The target is an SGNH domain-containing protein from Leptospira alstonii.

Target sequence: MIGPLPEWEGGLPNVLIKRIVFDKKTDIPERMIPQKFDKIVELDEEFRRLSRELDIVYISPIGYLCNSEGCITRIGDKADSLVAFDHGHLTQIGTEFFIRQIFPELGAYISKPIK

Starting minibinder sequence: NELSAEELEALADLLRSIKKIMRNEPSLFELFVRQHGIDIEEVDAEAVFEFIEEIADLLESGDKEEAIKILESQPDSSPDFTFVKQIVLNALRQ

The two are predicted to dock like this:
Amino acid sequence: MIGPLPEWEGGLPNVLIKRIVFDKKTDIPERMIPQKFDKIVELDEEFRRLSRELDIVYISPIGYLCNSEGCITRIGDKADSLVAFDHGHLTQIGTEFFIRQIFPELGAYISKPIK
Amino acid sequence: NELSAEELEALADLLRSIKKIMRNEPSLFELFVRQHGIDIEEVDAEAVFEFIEEIADLLESGDKEEAIKILESQPDSSPDFTFVKQIVLNALRQ
């Protein structure tokens, strides 16, 4: 079972645009706390409890992507490498980073062009 | 109150990053277009990407008002430009 991803209200690009326009902050923090993140944490805890009850493996995306400083937004230094695009989908870069957290050997293989 | 040159440059860089993601990941581009109620078959993706670059260039050169004017001048009957308009105007006016 794979749990909930971090959710960015309006999509991560929109969150960052609003940060520039309304907060006048031009940097892209490596981590940010999503709006309504406590709801995602509650859902993750419910799925974890259910997975134990069903005796199945649970993978918590927020457990790998988030910490006390927030959820990762980018892999590179700027907007080149955003990890999310819309409300609930990772970019290819974000997906490769997530896979590398779970399966380091597999993540390294996936990041190479495989035709 | 007004966006500085640095803030306009950051916004332009972010728009170019959005374009790059959509160009490299057609499934995300299609999903995004469909989330805006637009049929992907009616969208010329390269025209969208060129339009995003034009807006980014205007913002980076400090021509914010010209960028807004061009965005607002787009007819609603042009699905290629409608959702670019929504992305940028939503942020600039909120």

All structures and binding effects described here are computed, not measured.

The first design makes the mutations L11E, D13M and F32L in the binder. L11, in helix 1, packs on target I17, F32 in helix 2 rests on target F85, and D13 has no stable contact. Predicted affinity is much lower than for the start, and the model cannot place the binder reliably. Putting a charge against isoleucine and removing an aromatic partner of F85 are both plausible causes.

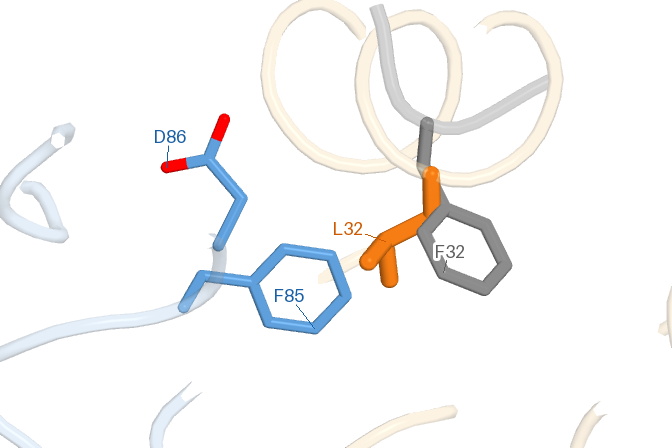
F32L beside target F85 and D86, with the old side chain gray, the new one orange and target residues blue. Only one of the repeated predictions is pictured each time, with dashes for its possible hydrogen bonds; only those that persist from model to model count as bonds in the text.

F32Y and A91Y alter the residue on target F85 and a small helix 5 residue on target I17. Predicted affinity is about unchanged. Y32 stays on F85, while Y91 hydrogen-bonds to target N14 and reaches across I17, K18, V21 and F22. Binder N1 loses its backbone hydrogen bond to target K24. The larger contact area brings no net gain, and the start remains the best design so far.

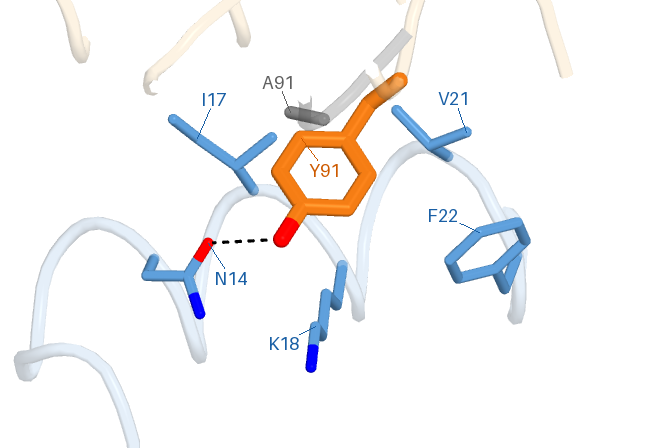
A91Y with target N14, I17, K18, V21 and F22.

E2L, L3V and E7F change the binder's N-terminal end. E2 grazes target K24, L3 lies on V21 and K24, and E7 in helix 1 lies on I20, K24 and T26. This design is a far poorer predicted binder, with no dependable placement on the target. Removing two acidic side chains near a lysine may cost electrostatic attraction, although the shorter V3 could also contribute.

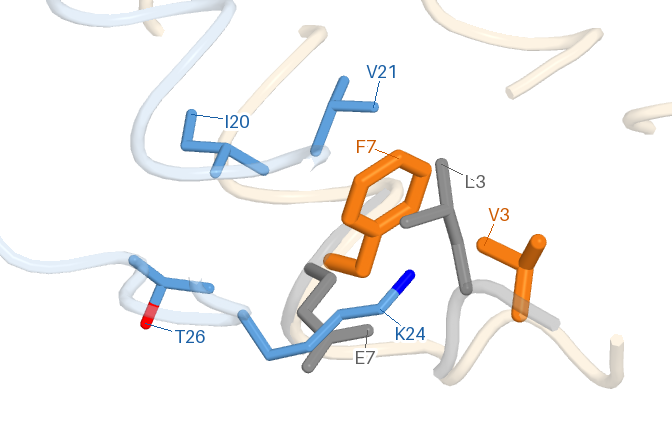
E7F and L3V with target I20, V21, K24 and T26.

E7V, L11S and I21A shrink three helix 1 residues: E7 on target I20, K24 and T26, L11 on target I17, and I21 on target L82 and F85. The result is predicted to bind much more weakly. V7 keeps only K24, S11 hardly reaches the target, and A21 exchanges L82 for D80. Binder Q35 also loses its hydrogen bond to target D86. Thinner hydrophobic packing along the helix is the likely cost.

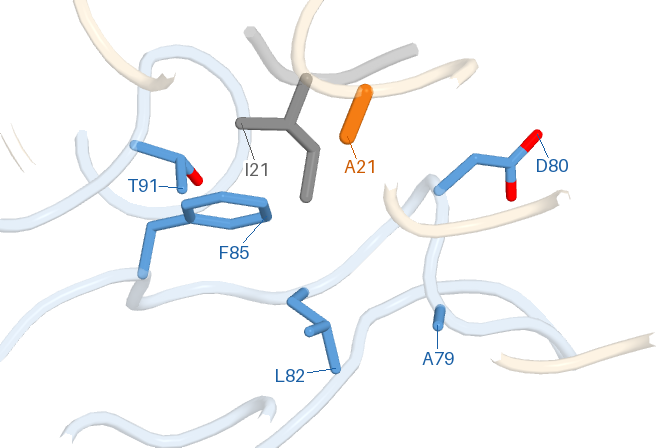
I21A with target A79, D80, L82, F85 and T91.

The next design combines S17A and E25N. Binder S17 sits against target A79, and E25, in the loop after helix 1, touches target T91 and Q92 and hydrogen-bonds to the Q92 backbone. By the model, it is about as likely to bind as the start, and it is not kept. A17 touches A79 and D80, and N25 preserves the hydrogen bond, suggesting that position 25 can do without a charge.

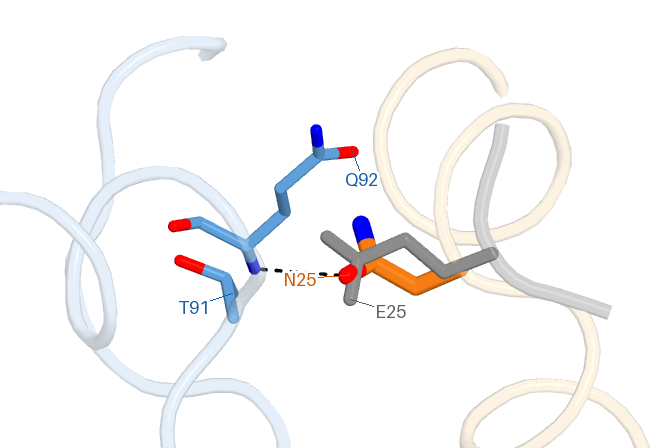
E25N with target T91 and Q92.

D13R, L14I and V88M involve only one residue in steady contact, L14, which packs on target L16 and I17 from helix 1. Predicted affinity is higher, and this becomes the best design so far. I14 keeps those partners and adds target P13 and I28, while R13 only brushes T26 and A79 and M88 makes no lasting contact. Isoleucine branches closer to the backbone and may fit this hydrophobic patch better, though its effect is not isolated.

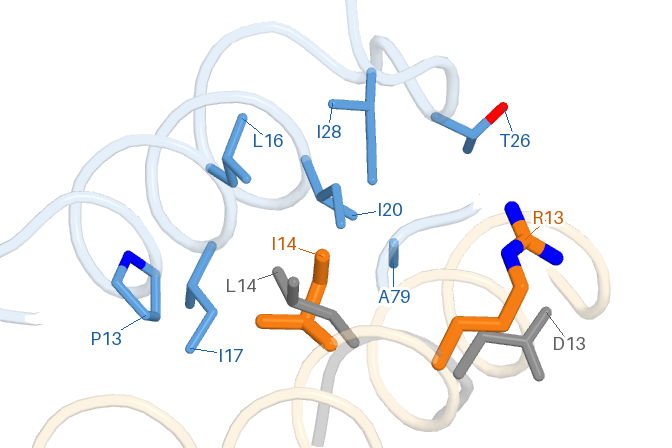
L14I and D13R with target P13, L16, I17, I20, T26, I28 and A79.

A5L, S17I and Q35R are added to that design. A5 has no stable contact, S17 hydrogen-bonds to the backbone of target A79 and touches A79 and D80, and Q35 in helix 2 hydrogen-bonds to target D86. The combination is predicted to bind more tightly, and all three are carried forward. Binder I17 extends to target L82, R35 lightly touches D86 and H87, and L5 stays off the interface. New hydrophobic packing may outweigh the lost hydrogen bonds, and arginine near an aspartate may also help.

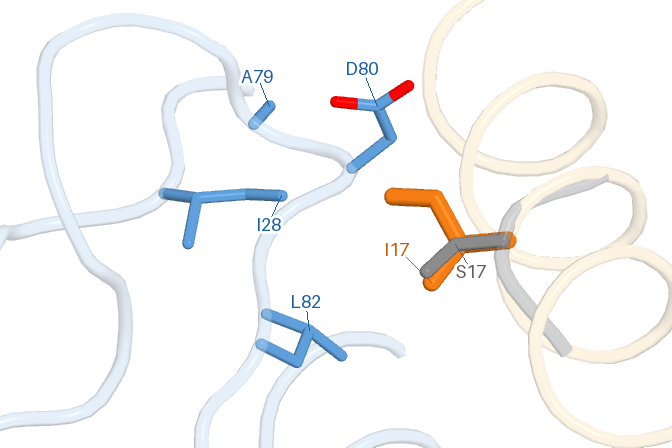
S17I with target I28, A79, D80 and L82.

L11Q, I14A and L31P replace three aliphatic residues. L11 covers target I17 and I20, I14 meets target P13, L16, I17 and I28, and L31 just reaches target H89. The set is computed to be strongly unfavorable, and no reliable complex emerges. A polar residue at 11 and a small one at 14 probably strip away central packing, while proline may distort helix 2.

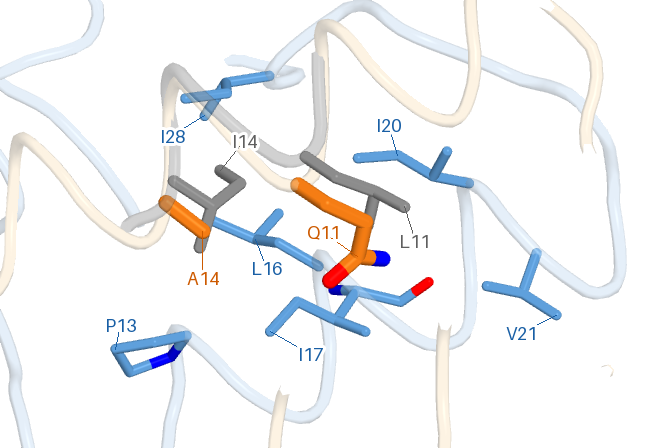
I14A and L11Q with target P13, L16, I17, I20, V21 and I28.

L11I and I87M swap hydrophobic side chains at L11, on target I17 and I20, and at I87 in helix 5, also on target I17. Predicted affinity barely moves, so neither is kept. I11 holds only I20, while M87 stays on I17. Both positions seem to tolerate a different shape when the replacement is nonpolar and similar in size.

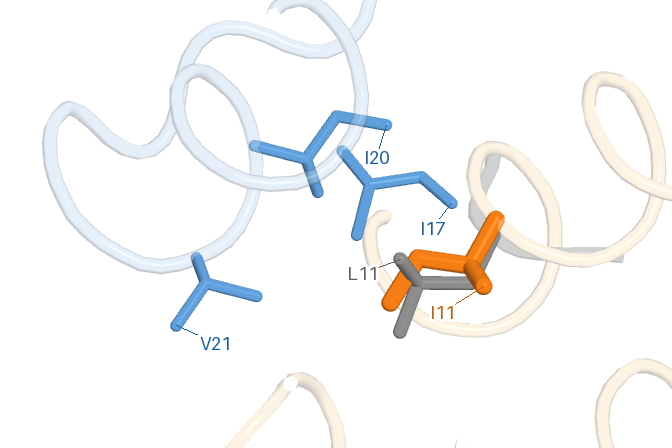
L11I with target I17, I20 and V21.

E25N returns alongside L28V and Q94E. E25 holds target T91 and Q92, L28 in helix 2 packs on target F85 and H89, and the C-terminal Q94 touches target V21. This is a poorer predicted binder than the best design so far. N25 keeps its hydrogen bond, V28 reaches only F85, and E94 lies on V21 and F22. Since E25N was tolerated earlier, the shorter valine or the new charge beside hydrophobic residues is the likelier cause.

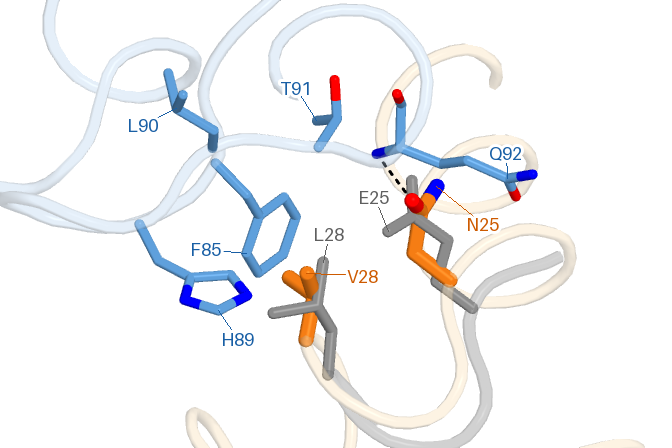
E25N and L28V with target F85, H89, L90, T91 and Q92.

I14L, E25H and L28F modify the residue on target P13, L16, I17 and I28, the hydrogen-bond partner of target Q92, and the residue on target F85 and H89, respectively. Predicted affinity is far lower. L14 gives up P13 and I28, H25 loses the hydrogen bond, and F28 lies on F85 and T91. Binder I18 also loses contact with F85. The design probably suffers from loosening several parts of the interface at once.

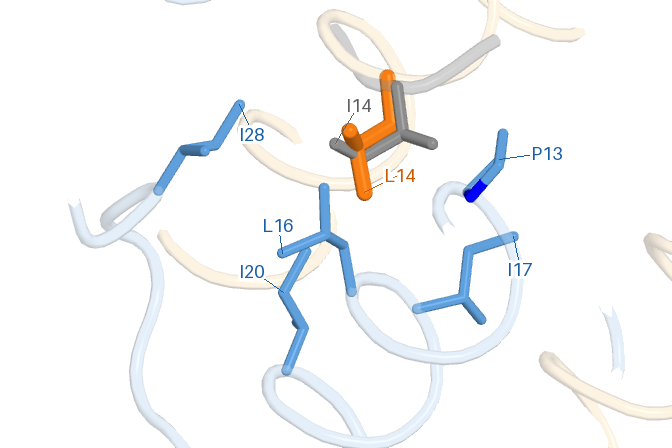
I14L with target P13, L16, I17, I20 and I28.

I17H and Q94F replace binder I17, which packs on target A79, D80 and L82, and Q94, which touches target V21. The pair is predicted to bind more weakly. H17 keeps only D80, F94 merely skims V21 and F22, and binder E7 loses a salt bridge to target K24. A polar ring may suit the A79 and L82 surface less well than isoleucine, though serine and alanine were both accommodated at this position.

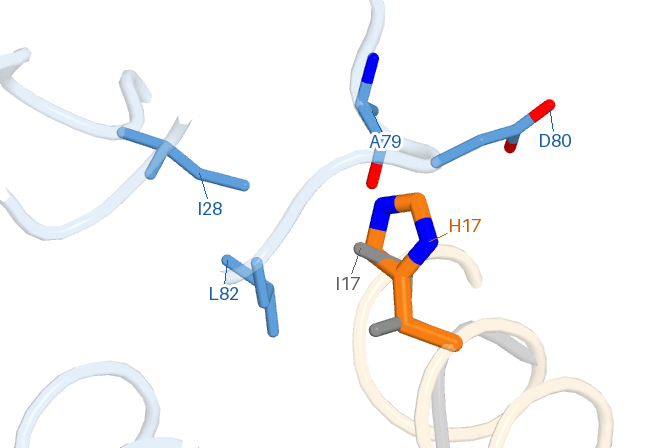
I17H with target I28, A79, D80 and L82.

E2N and I18M change a loop residue that grazes target K24 and a helix 1 residue that packs on target P13 and F85. The design is a better predicted binder and takes over as the best so far. Both new residues keep the same partners, so the contacts do not explain the gain. Flexible methionine may settle more easily between the proline and phenylalanine rings.

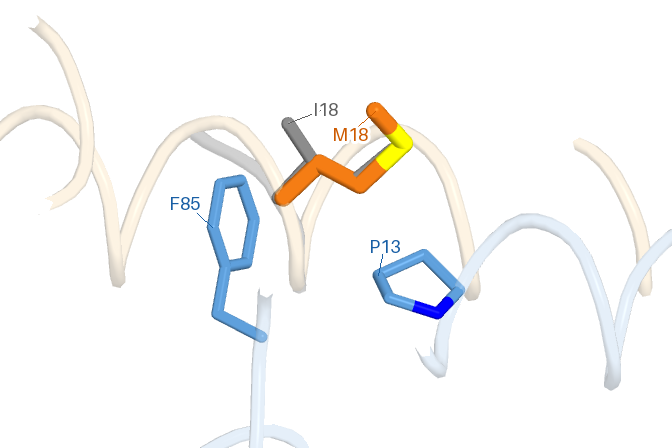
I18M with target P13 and F85.

N1S, S27D and F51Y fall at the N-terminus, in helix 2 and in helix 3, where none of the old residues touches the target steadily. The mutations are computed to be roughly neutral and are not kept. The new side chains also make no stable contact, which probably explains the lack of effect.

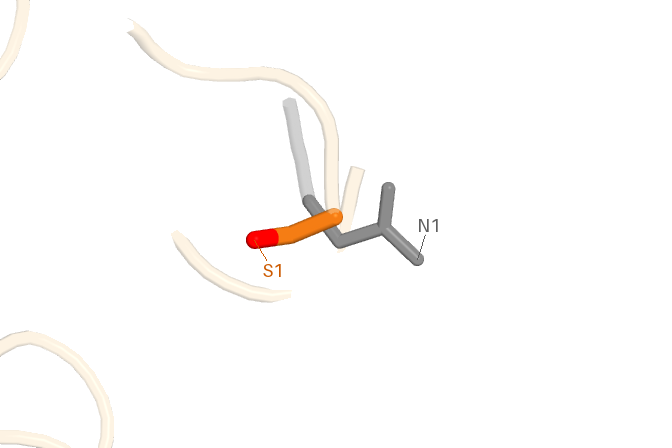
N1S, with no target residue near enough to be shown.

L31K, I38T and F81K introduce polar side chains at L31, which rests on target H89, and at two loop positions without steady contacts. Predicted binding is essentially the same, and the best design so far stands. K31 still lies on H89, perhaps because the carbon chain of lysine can stand in for leucine. T38 and K81 remain off the interface.

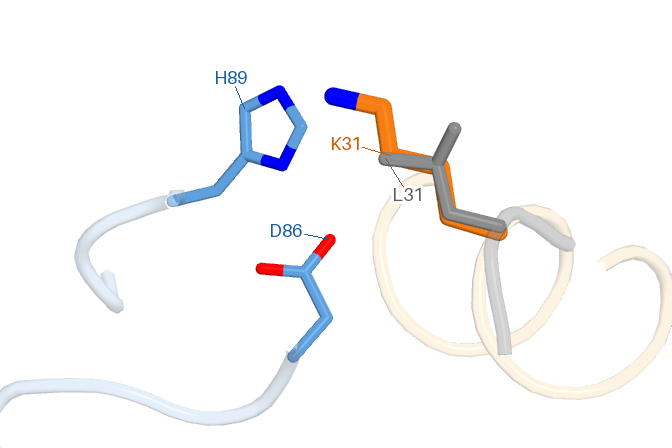
L31K with target D86 and H89.

E7D, E25L and L28Y alter E7 on target I20, K24 and T26, E25 on target T91 and Q92, and L28 on target F85 and T91. By the model, this design is much less likely to bind. The shorter D7 reaches only I20, and L25 has no polar group to hydrogen-bond with Q92. Y28 stays on F85 and gains a hydrogen bond to the target L90 backbone, apparently too little to offset the losses.

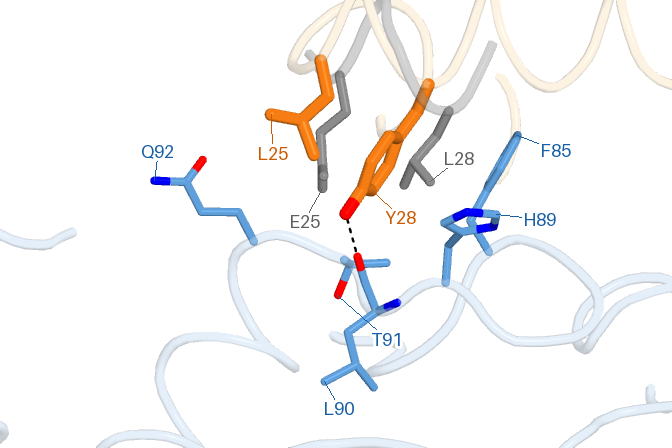
L28Y and E25L with target F85, H89, L90, T91 and Q92.

The best design overall carries E2N, A5L, D13R, L14I, S17I, I18M, Q35R and V88M. Its predicted affinity is much higher than that of the start, and its interface is modelled with confidence.

Final sequence: NNLSLEELEALARILRIMKKIMRNEPSLFELFVRRHGIDIEEVDAEAVFEFIEEIADLLESGDKEEAIKILESQPDSSPDFTFVKQIMLNALRQ

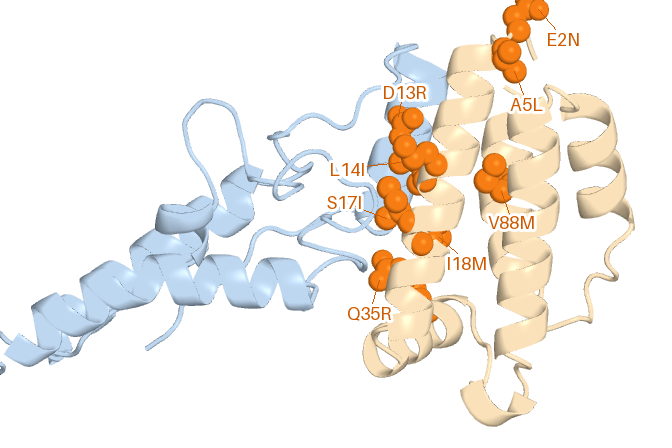
The final complex, with the target pale blue, the binder pale orange and side chains that differ from the start as orange spheres.

The predictions favor a binder that lays a hydrophobic helix face across two target patches. Binder L11 and I14 cover the one formed by target P13, L16, I17, I20 and I28, with leucine or isoleucine accepted at 11 and isoleucine favored at 14. The other, around target F85 and L82, takes binder I17, M18, I21, M22 and L28, plus an aromatic residue at 32.

Polar contacts frame these patches. The predictions favor a full-length glutamate at 7 beside target K24 and T26, and glutamate or asparagine at 25 to hydrogen-bond with the target Q92 backbone. In the final model, binder E6 also hydrogen-bonds to target T26, K20 forms a salt bridge with target D80, and R35 hydrogen-bonds to target H87.

The changes to avoid are polar or small residues at 11 and 14, alanine at 21, loss of the hydrogen bond at 25, and replacement of E7 or L28. Each accompanies lower predicted affinity, but always together with other mutations, so their individual costs remain uncertain.